# Antibody substitutions against a DUF3599 family protein

The binder covers a surface of short strands, loops and a helix near the N-terminus of a DUF3599 family protein from an unclassified Exiguobacterium. All structures and effects here come from computation, not experiment.

Target: MAFEEMLSDRCTIKRQIPLEPSYDDYGNPVTETTLGTIATNVPCYMVRKTHDLIQSTSYQTLRENWKVTFPIDADVQVNDILIIDDMELVAGTPRNVKDHHLSVFATQDIAL

Starting antibody Fv: VH: QVQLQQSGAELVRPGTSVKISCKASGYGIIYYYIGWVKQRPGHGLEWIGDILPVNGRTNYNEKFKGKATLTADTSSSTAYMQLSSLTSEDSAVYFCATEINGKTYWGQGTTLTVSS VL: DIQMTQSSSSFSVSLGDRTTITCKASEDIKDNLAWFQQKPGNAPRLLISGATILQTGVPSRFSGSGSGKDYTLSITSLQTEDVATYYCQQYDNLPYTFGGGTKLEIK

Computed backbone of the complex, before any changes:
């Protein structure tokens, strides 16, 4: 199926962006970030790929791995939050596929 | 540079249909949603729906289902909105709009006047 | 549908003054809020997205705040070019919906 026909999902992209510098009680600069909206209504195609069980001494986490495909010129960066169908995914590094589209592996961790 | 150019003003009679065009210029614009917004004097803005030109997928505000039909022609990068069974309630300025990488672009608006 | 309410339909404000415009959503919209400026005869212009993120080319005298259901657009040091109607819009869920608009006028 052609990439264009597969664009059935809608993504909001959020990113940590720097706030104006502030200063602590000692006069040292402090740069805070906030989660800001970079784009809305970004067409995409989301496919679930795999899942991994991640264990610690206190908790278990299910890591779901997704592949999200975007138009080639979409502004997606590593660590962006991709909001699709009320899901929040953390973007991996976008990969340019033959100058045709972007492929982004993204994850969601679910506490068990 | 992205630009949206809409068709000209329309003066029509009740009970007829009209088709408003929105021609998009710019690379890759067919891969982004083209939305439509209604503005009546004194009534603000209402989102009608949108269409993804490259595959024709549409989303409608339920309020406008049956009134508006959205189509697109990818070869000309033009989106269309047909309004049917026109009444005086349909007299408004209609805008097309798109968002590409966080930047919004609006057409200049098309004034529709439905007069008996 | 998510209803967006702008309680004031118009304000008269002096040049150089600070003013605020409020917008209330009928449910939590998770900061998925935009502010638009519209001057007569023109299409709307996006000022702020994500409730607080100022768009490129928008003067820094504009700012947005709020969360949940309650959001505010602030304009400090009002200029003549700021005379316009301002709309909030939620994009948390389809259908997207707008507030009724707030018109700013100069005294």
């Amino acid at each position: 199926m052609a990439f264009e026909e597969m664009l059935s999902d809608r993504c909001t992209i959020k990113r940590q962006i720097p706030l104006e510098p502030s200063y602590d009680d000692y006069g040292n600069p402090v740069t805070e970030t906030t989660l800001g909206t970079i784009a809305t209504n970004v067409p995409c195609y989301m496919v679930r790929k795999t899942h991994d069980l991640i264990q610690s001494t206190s908790y278990q986490t299910l890591r779901e791995n997704w592949k999200v495909t975007f138009p080639i010129d979409a502004d997606v960066q590593v660590n962006d939050i991709l909001i699709i169908d009320d899901m929040e995914l953390v973007a991996g590094t976008p990969r340019n596929v033959k100058d045709h589209h972007l492929s982004v592996f993204a994850t969601q961790d679910i506490a068990l | 540079q992205v630009q949206l150019q809409q068709s000209g003003a329309e003066l029509v009679r009740p009970g007829t249909s009209v088709k408003i065009s929105c021609k998009a210029s710019g690379y890759g614009i067919i891969y982004y949603y083209i939305g439509w917004v209604k503005q009546r004097p004194g009534h603000g803005l209402e989102w009608i729906g949108d269409i993804l030109p490259v595959n024709g997928r549409t989303n409608y505000n339920e309020k406008f289902k049956g009134k508006a039909t959205l189509t697109a022609d990818t070869s000309s990068s033009t989106a269309y909105m047909q309004l049917s069974s026109l009444t005086s309630e349909d007299s408004a300025v209609y805008f097309c709009a798109t968002e590409i990488n966080g930047k919004t672009y609006w057409g200049q608006g098309t004034t529709l006047t439905v007069s008996s | 549908d998510i209803q967006m309410t702008q309680s004031s339909s118009s304000f008269s404000v002096s040049l150089g003054d600070r003013t605020t415009i409020t917008c209330k959503a009928s449910e939590d919209i998770k900061d998925n809020l935009a502010w638009f400026q519209q001057k007569p005869g023109n299409a709307p212009r996006l000022l702020i997205s994500g409730a607080t993120i100022l768009q490129t080319g928008v003067p820094s005298r504009f700012s947005g705040s709020g969360s949940g259901k309650d959001y505010t657009l602030s304009i400090t040091s009002l200029q003549t070019e700021d005379v316009a109607t301002y709309y909030c819009q939620q994009y948390d869920n389809l259908p997207y919906t707008f507030g009724g608009g707030t018109k700013l006028e100069i005294k």

H: and L: mark the antibody's heavy and light chains, and unprefixed residues belong to the target. Numbering is sequential along each chain. Each round is compared with the parent, the best design so far.

## Light-chain CDR3

Problem 1. What does L:L94R do in this loop?

Solution. Predicted affinity decreases sharply, and no reliable binding pose emerges. The leucine only grazes R10, so an arginine here may bring two positive charges too close together.

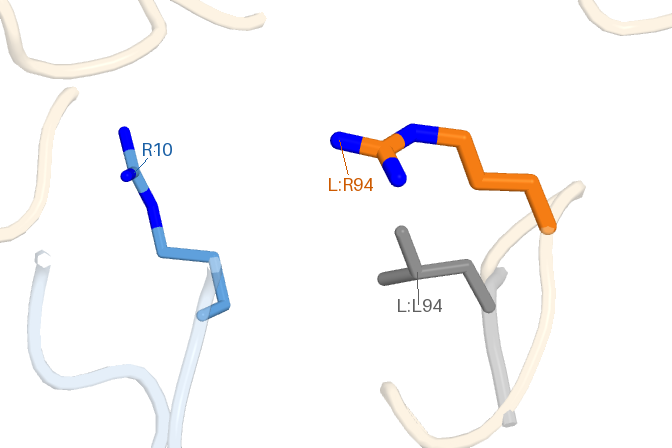
L:L94R near R10, with the old side chain gray, the new one orange and target residues blue. Throughout, dashed lines are the polar contacts of just the one model drawn; the text goes by what most predictions agree on, which may be fewer bonds.

Problem 2. What follows from the charge reversal L:D92K?

Solution. Predicted affinity increases. The aspartate has no steady partner, whereas lysine forms a salt bridge with D86. This pairing probably outweighs the loss of L:I53 packing on I17. The variant becomes the parent.

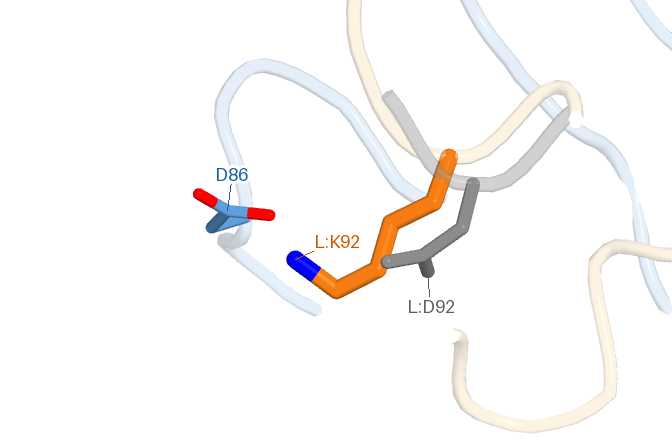
L:D92K with D86.

## Heavy-chain CDR2 and CDR3

Problem 3. How does H:R57E, in CDR2, fare?

Solution. It is predicted to be strongly deleterious, leaving no dependable pose. Arginine hydrogen-bonds to the E5 backbone and lies against S8. Glutamate cannot donate that bond and may be repelled by this acidic stretch.

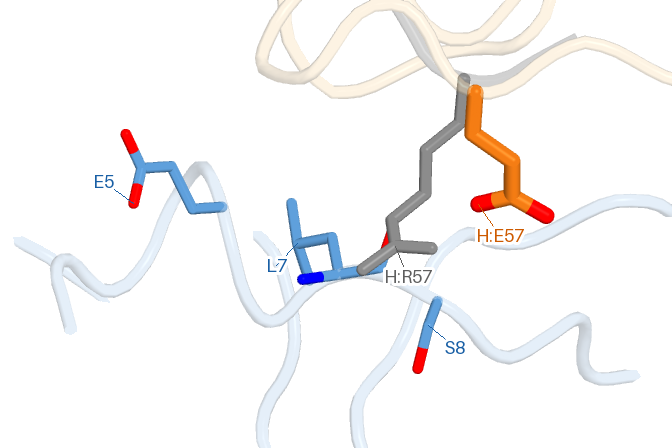
H:R57E with E5, L7 and S8.

Problem 4. What is the effect of H:N59R, further along CDR2?

Solution. The predicted effect is strongly negative, and the complex cannot be modelled with confidence. Asparagine just brushes R10, where a long, positive side chain plausibly causes crowding or repulsion.

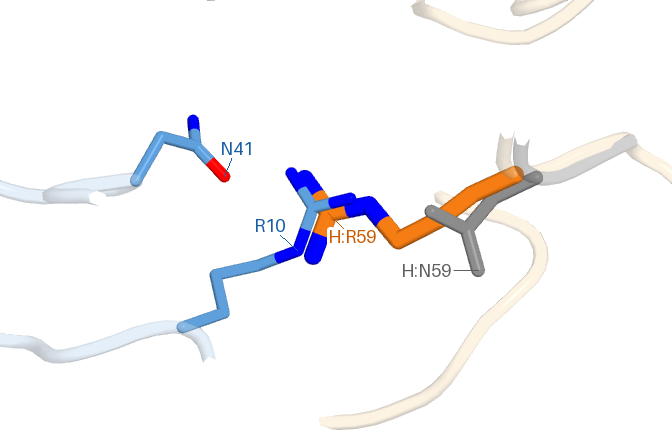
H:N59R with R10 and N41.

Problem 5. What happens when H:E99Q removes a charge from CDR3?

Solution. Predicted affinity decreases. Glutamine keeps the packing and both hydrogen bonds to T40. Elsewhere, H:Y33 and H:D50 gain contacts with N41, and L:K30 with K14, but the salt bridge between L:K92 and D86 disappears. That loss may matter, though the local contacts offer no explanation.

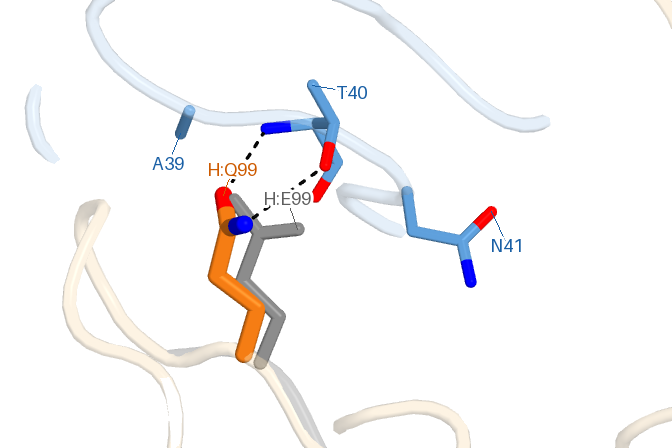
H:E99Q with A39, T40 and N41.

## The surface around R10 and P71

Problem 6. How does L:L94Y, in light-chain CDR3, compare with the parent?

Solution. Predicted affinity falls steeply, with no credible pose. In this parent, leucine packs against R10. Since uncharged tyrosine fares as poorly as arginine, limited room is a likelier shared cause than charge alone.

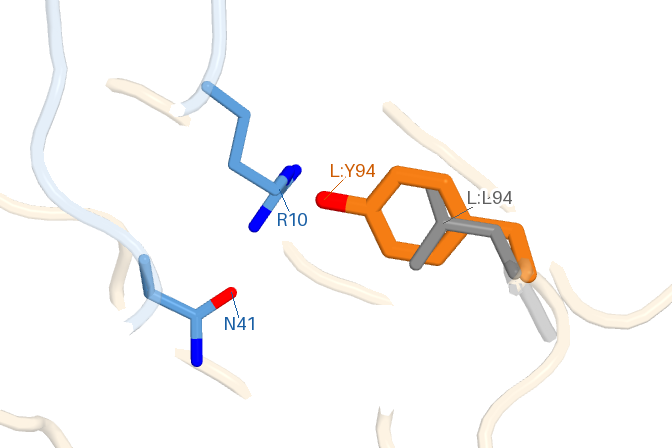
L:L94Y with R10 and N41.

Problem 7. What does H:Y33H do in heavy-chain CDR1?

Solution. It is predicted to be highly deleterious. Tyrosine rests against R10 and P43. With histidine, the antibody adopts a different pose, in which the new ring packs on Y59 and T61 and hydrogen-bonds to D109. The larger ring seems to anchor the original arrangement.

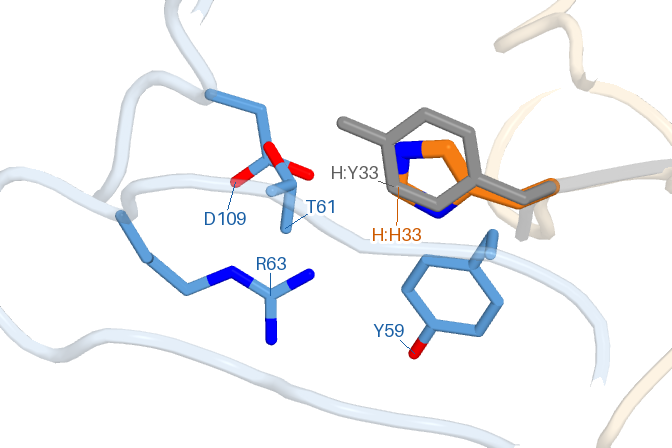
H:Y33H with Y59, T61, R63 and D109.

Problem 8. And H:Y31R, in the same loop?

Solution. The predicted effect is negative. Tyrosine packs on F3, E4 and P71 and hydrogen-bonds to E4, while arginine only skims the surface. H:Y32 and H:N101 also lose packing. New light-chain hydrogen bonds to K14 and T37 apparently cannot compensate for the missing aromatic fit.

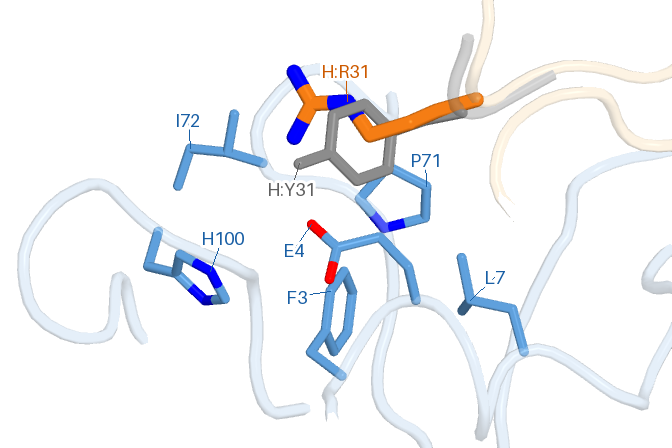
H:Y31R with F3, E4, L7, P71, I72 and target histidine H100.

## The CDR3 loops and heavy-chain CDR2

Problem 9. What results from L:Y91K, in light-chain CDR3?

Solution. Predicted affinity increases. Lysine packs on T40 as tyrosine does, so the differences lie elsewhere. Hydrogen bonds appear between H:Y32 and the A74 backbone, the L:K30 backbone and K14, and L:N32 and T12, while L:I53 leaves G36. The slimmer side chain may let the loops settle more closely. This variant is the new parent.

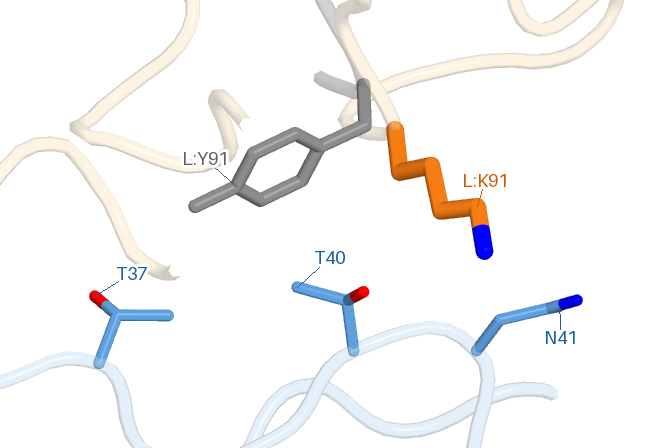
L:Y91K with T37, T40 and N41.

Problem 10. How does H:N101R fare in heavy-chain CDR3?

Solution. It is predicted to be neutral and is not kept. Arginine preserves the hydrogen bond to the D73 backbone and the packing on D75, but loses the D75 backbone bond and the A74 contact. Despite the nearby aspartates, no salt bridge forms.

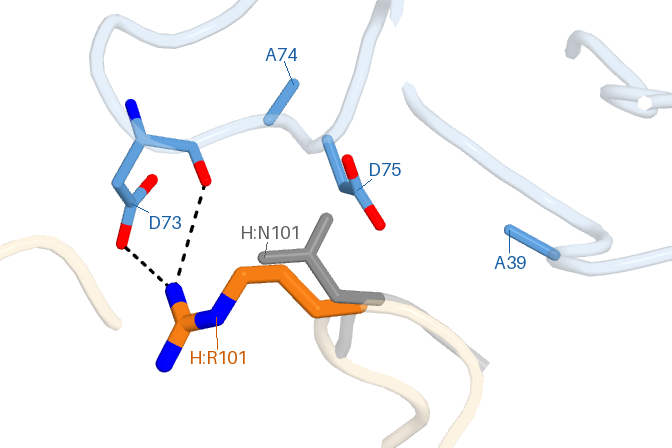
H:N101R with A39, D73, A74 and D75.

Problem 11. What does H:N59D do in heavy-chain CDR2?

Solution. Predicted affinity is essentially unchanged, so the parent stays. Aspartate turns a glancing contact with R10 into a salt bridge, but H:R57 loses its bond to the E5 backbone, perhaps cancelling the gain. A short acid suits this position far better than arginine.

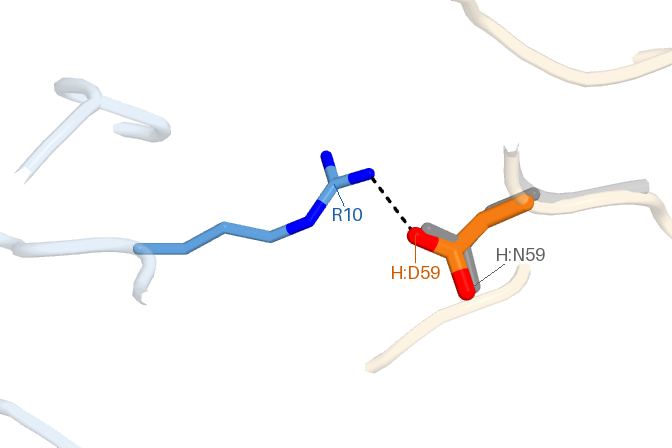
H:N59D with R10.

## Light-chain CDR2 and CDR1

Problem 12. What happens when L:G50L adds a side chain to CDR2?

Solution. Predicted affinity decreases greatly, and the pose becomes uncertain. Glycine lightly touches T37. Leucine may not fit there, or the loop may need glycine's backbone freedom.

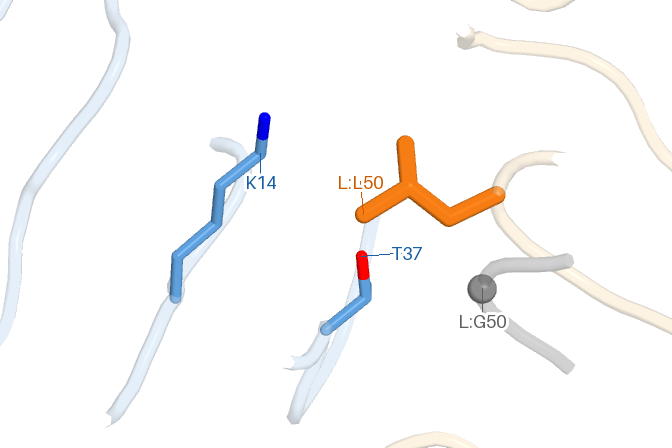
L:G50L with K14 and T37.

Problem 13. What about L:G50H?

Solution. This is predicted to be deleterious, though less so than leucine. Histidine packs on T37, but the H:Y32 bond to A74, the L:N32 bond to T12 and L:I53 packing on I38 all vanish. A flat, polar ring may fit more easily than leucine yet still displace its neighbours.

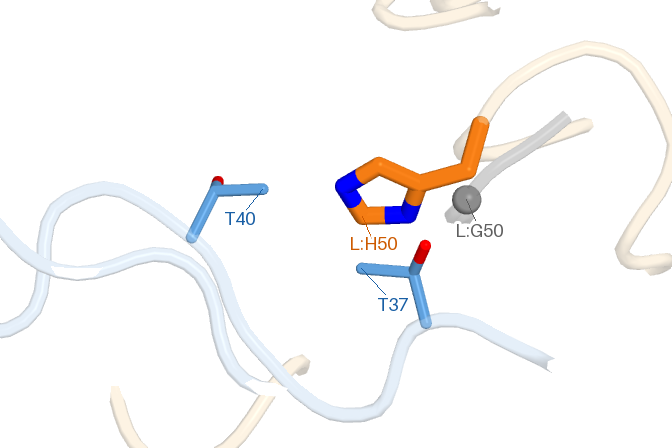
L:G50H with T37 and T40.

Problem 14. How does the charge reversal L:K30E, in CDR1, fare?

Solution. The predicted effect is neutral, and lysine is retained. Both residues hydrogen-bond to K14 through their own backbone, which probably explains why side-chain charge matters little.

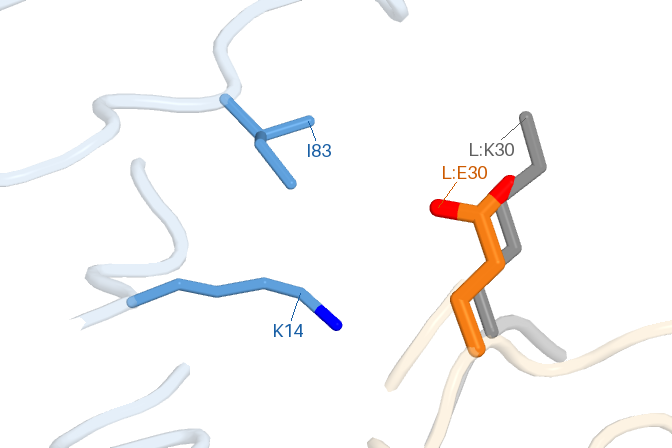
L:K30E with K14 and I83.

## Heavy-chain CDR1

Problem 15. What follows from H:Y33D?

Solution. Predicted affinity drops sharply, and no trustworthy pose is found. Aspartate could in principle pair with R10, but lacks the ring that covers R10 and P43. As with histidine, lost packing surface is the likely cause.

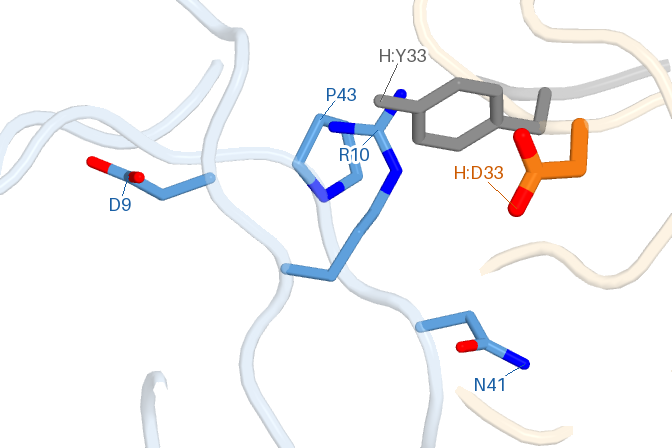
H:Y33D with D9, R10, N41 and P43.

Problem 16. What does H:G28H do?

Solution. It is predicted to be neutral and is not carried forward. Glycine scarcely reaches D73, while histidine packs on I72 and D73. These added contacts, probably at the rim, bring no evident benefit.

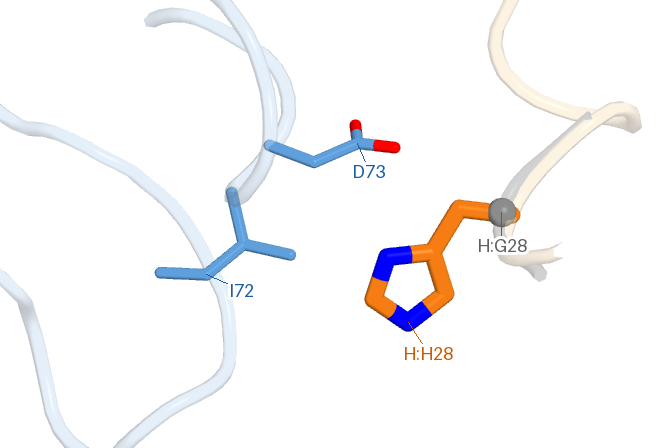
H:G28H with I72 and D73.

## The interface as a whole

The best design carries L:Y91K/L:D92K. Its predicted affinity is far higher than that of the starting antibody, and its interface is modelled with confidence.

Final Fv: VH: QVQLQQSGAELVRPGTSVKISCKASGYGIIYYYIGWVKQRPGHGLEWIGDILPVNGRTNYNEKFKGKATLTADTSSSTAYMQLSSLTSEDSAVYFCATEINGKTYWGQGTTLTVSS VL: DIQMTQSSSSFSVSLGDRTTITCKASEDIKDNLAWFQQKPGNAPRLLISGATILQTGVPSRFSGSGSGKDYTLSITSLQTEDVATYYCQQKKNLPYTFGGGTKLEIK

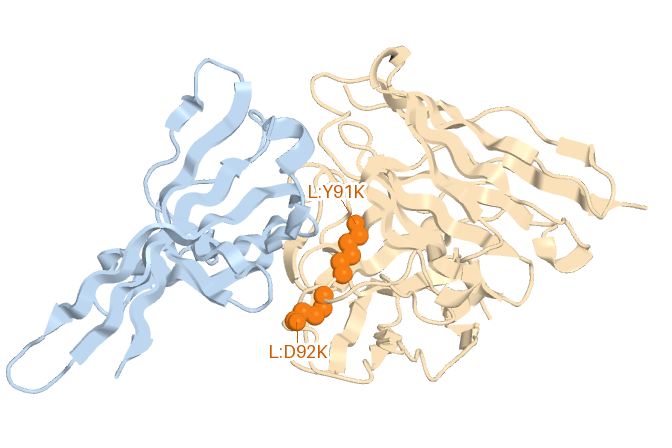
The final complex, with the target pale blue, the binder pale orange and the substituted side chains as orange spheres.

The predictions favor tyrosine at H:31, against F3, E4 and P71, and at H:33, against R10 and P43. R10 also pairs with H:D50 and packs against L:L94, where leucine is preferred to larger residues. Arginine at H:57 supplies hydrogen bonds to the target backbone, and glutamate is preferred to glutamine at H:99, beside T40. In the light chain, the predictions favor lysine at L:92 to pair with D86, lysine at L:91 against T40, and glycine at L:50 near T37.

H:28, H:101 and L:30 tolerate the substitutions tried, as H:59 does aspartate, without predicted gain. The changes to avoid are long or bulky side chains at L:94 and H:59, an acid at H:57, added bulk at L:50, and loss of the tyrosine at H:31 or H:33.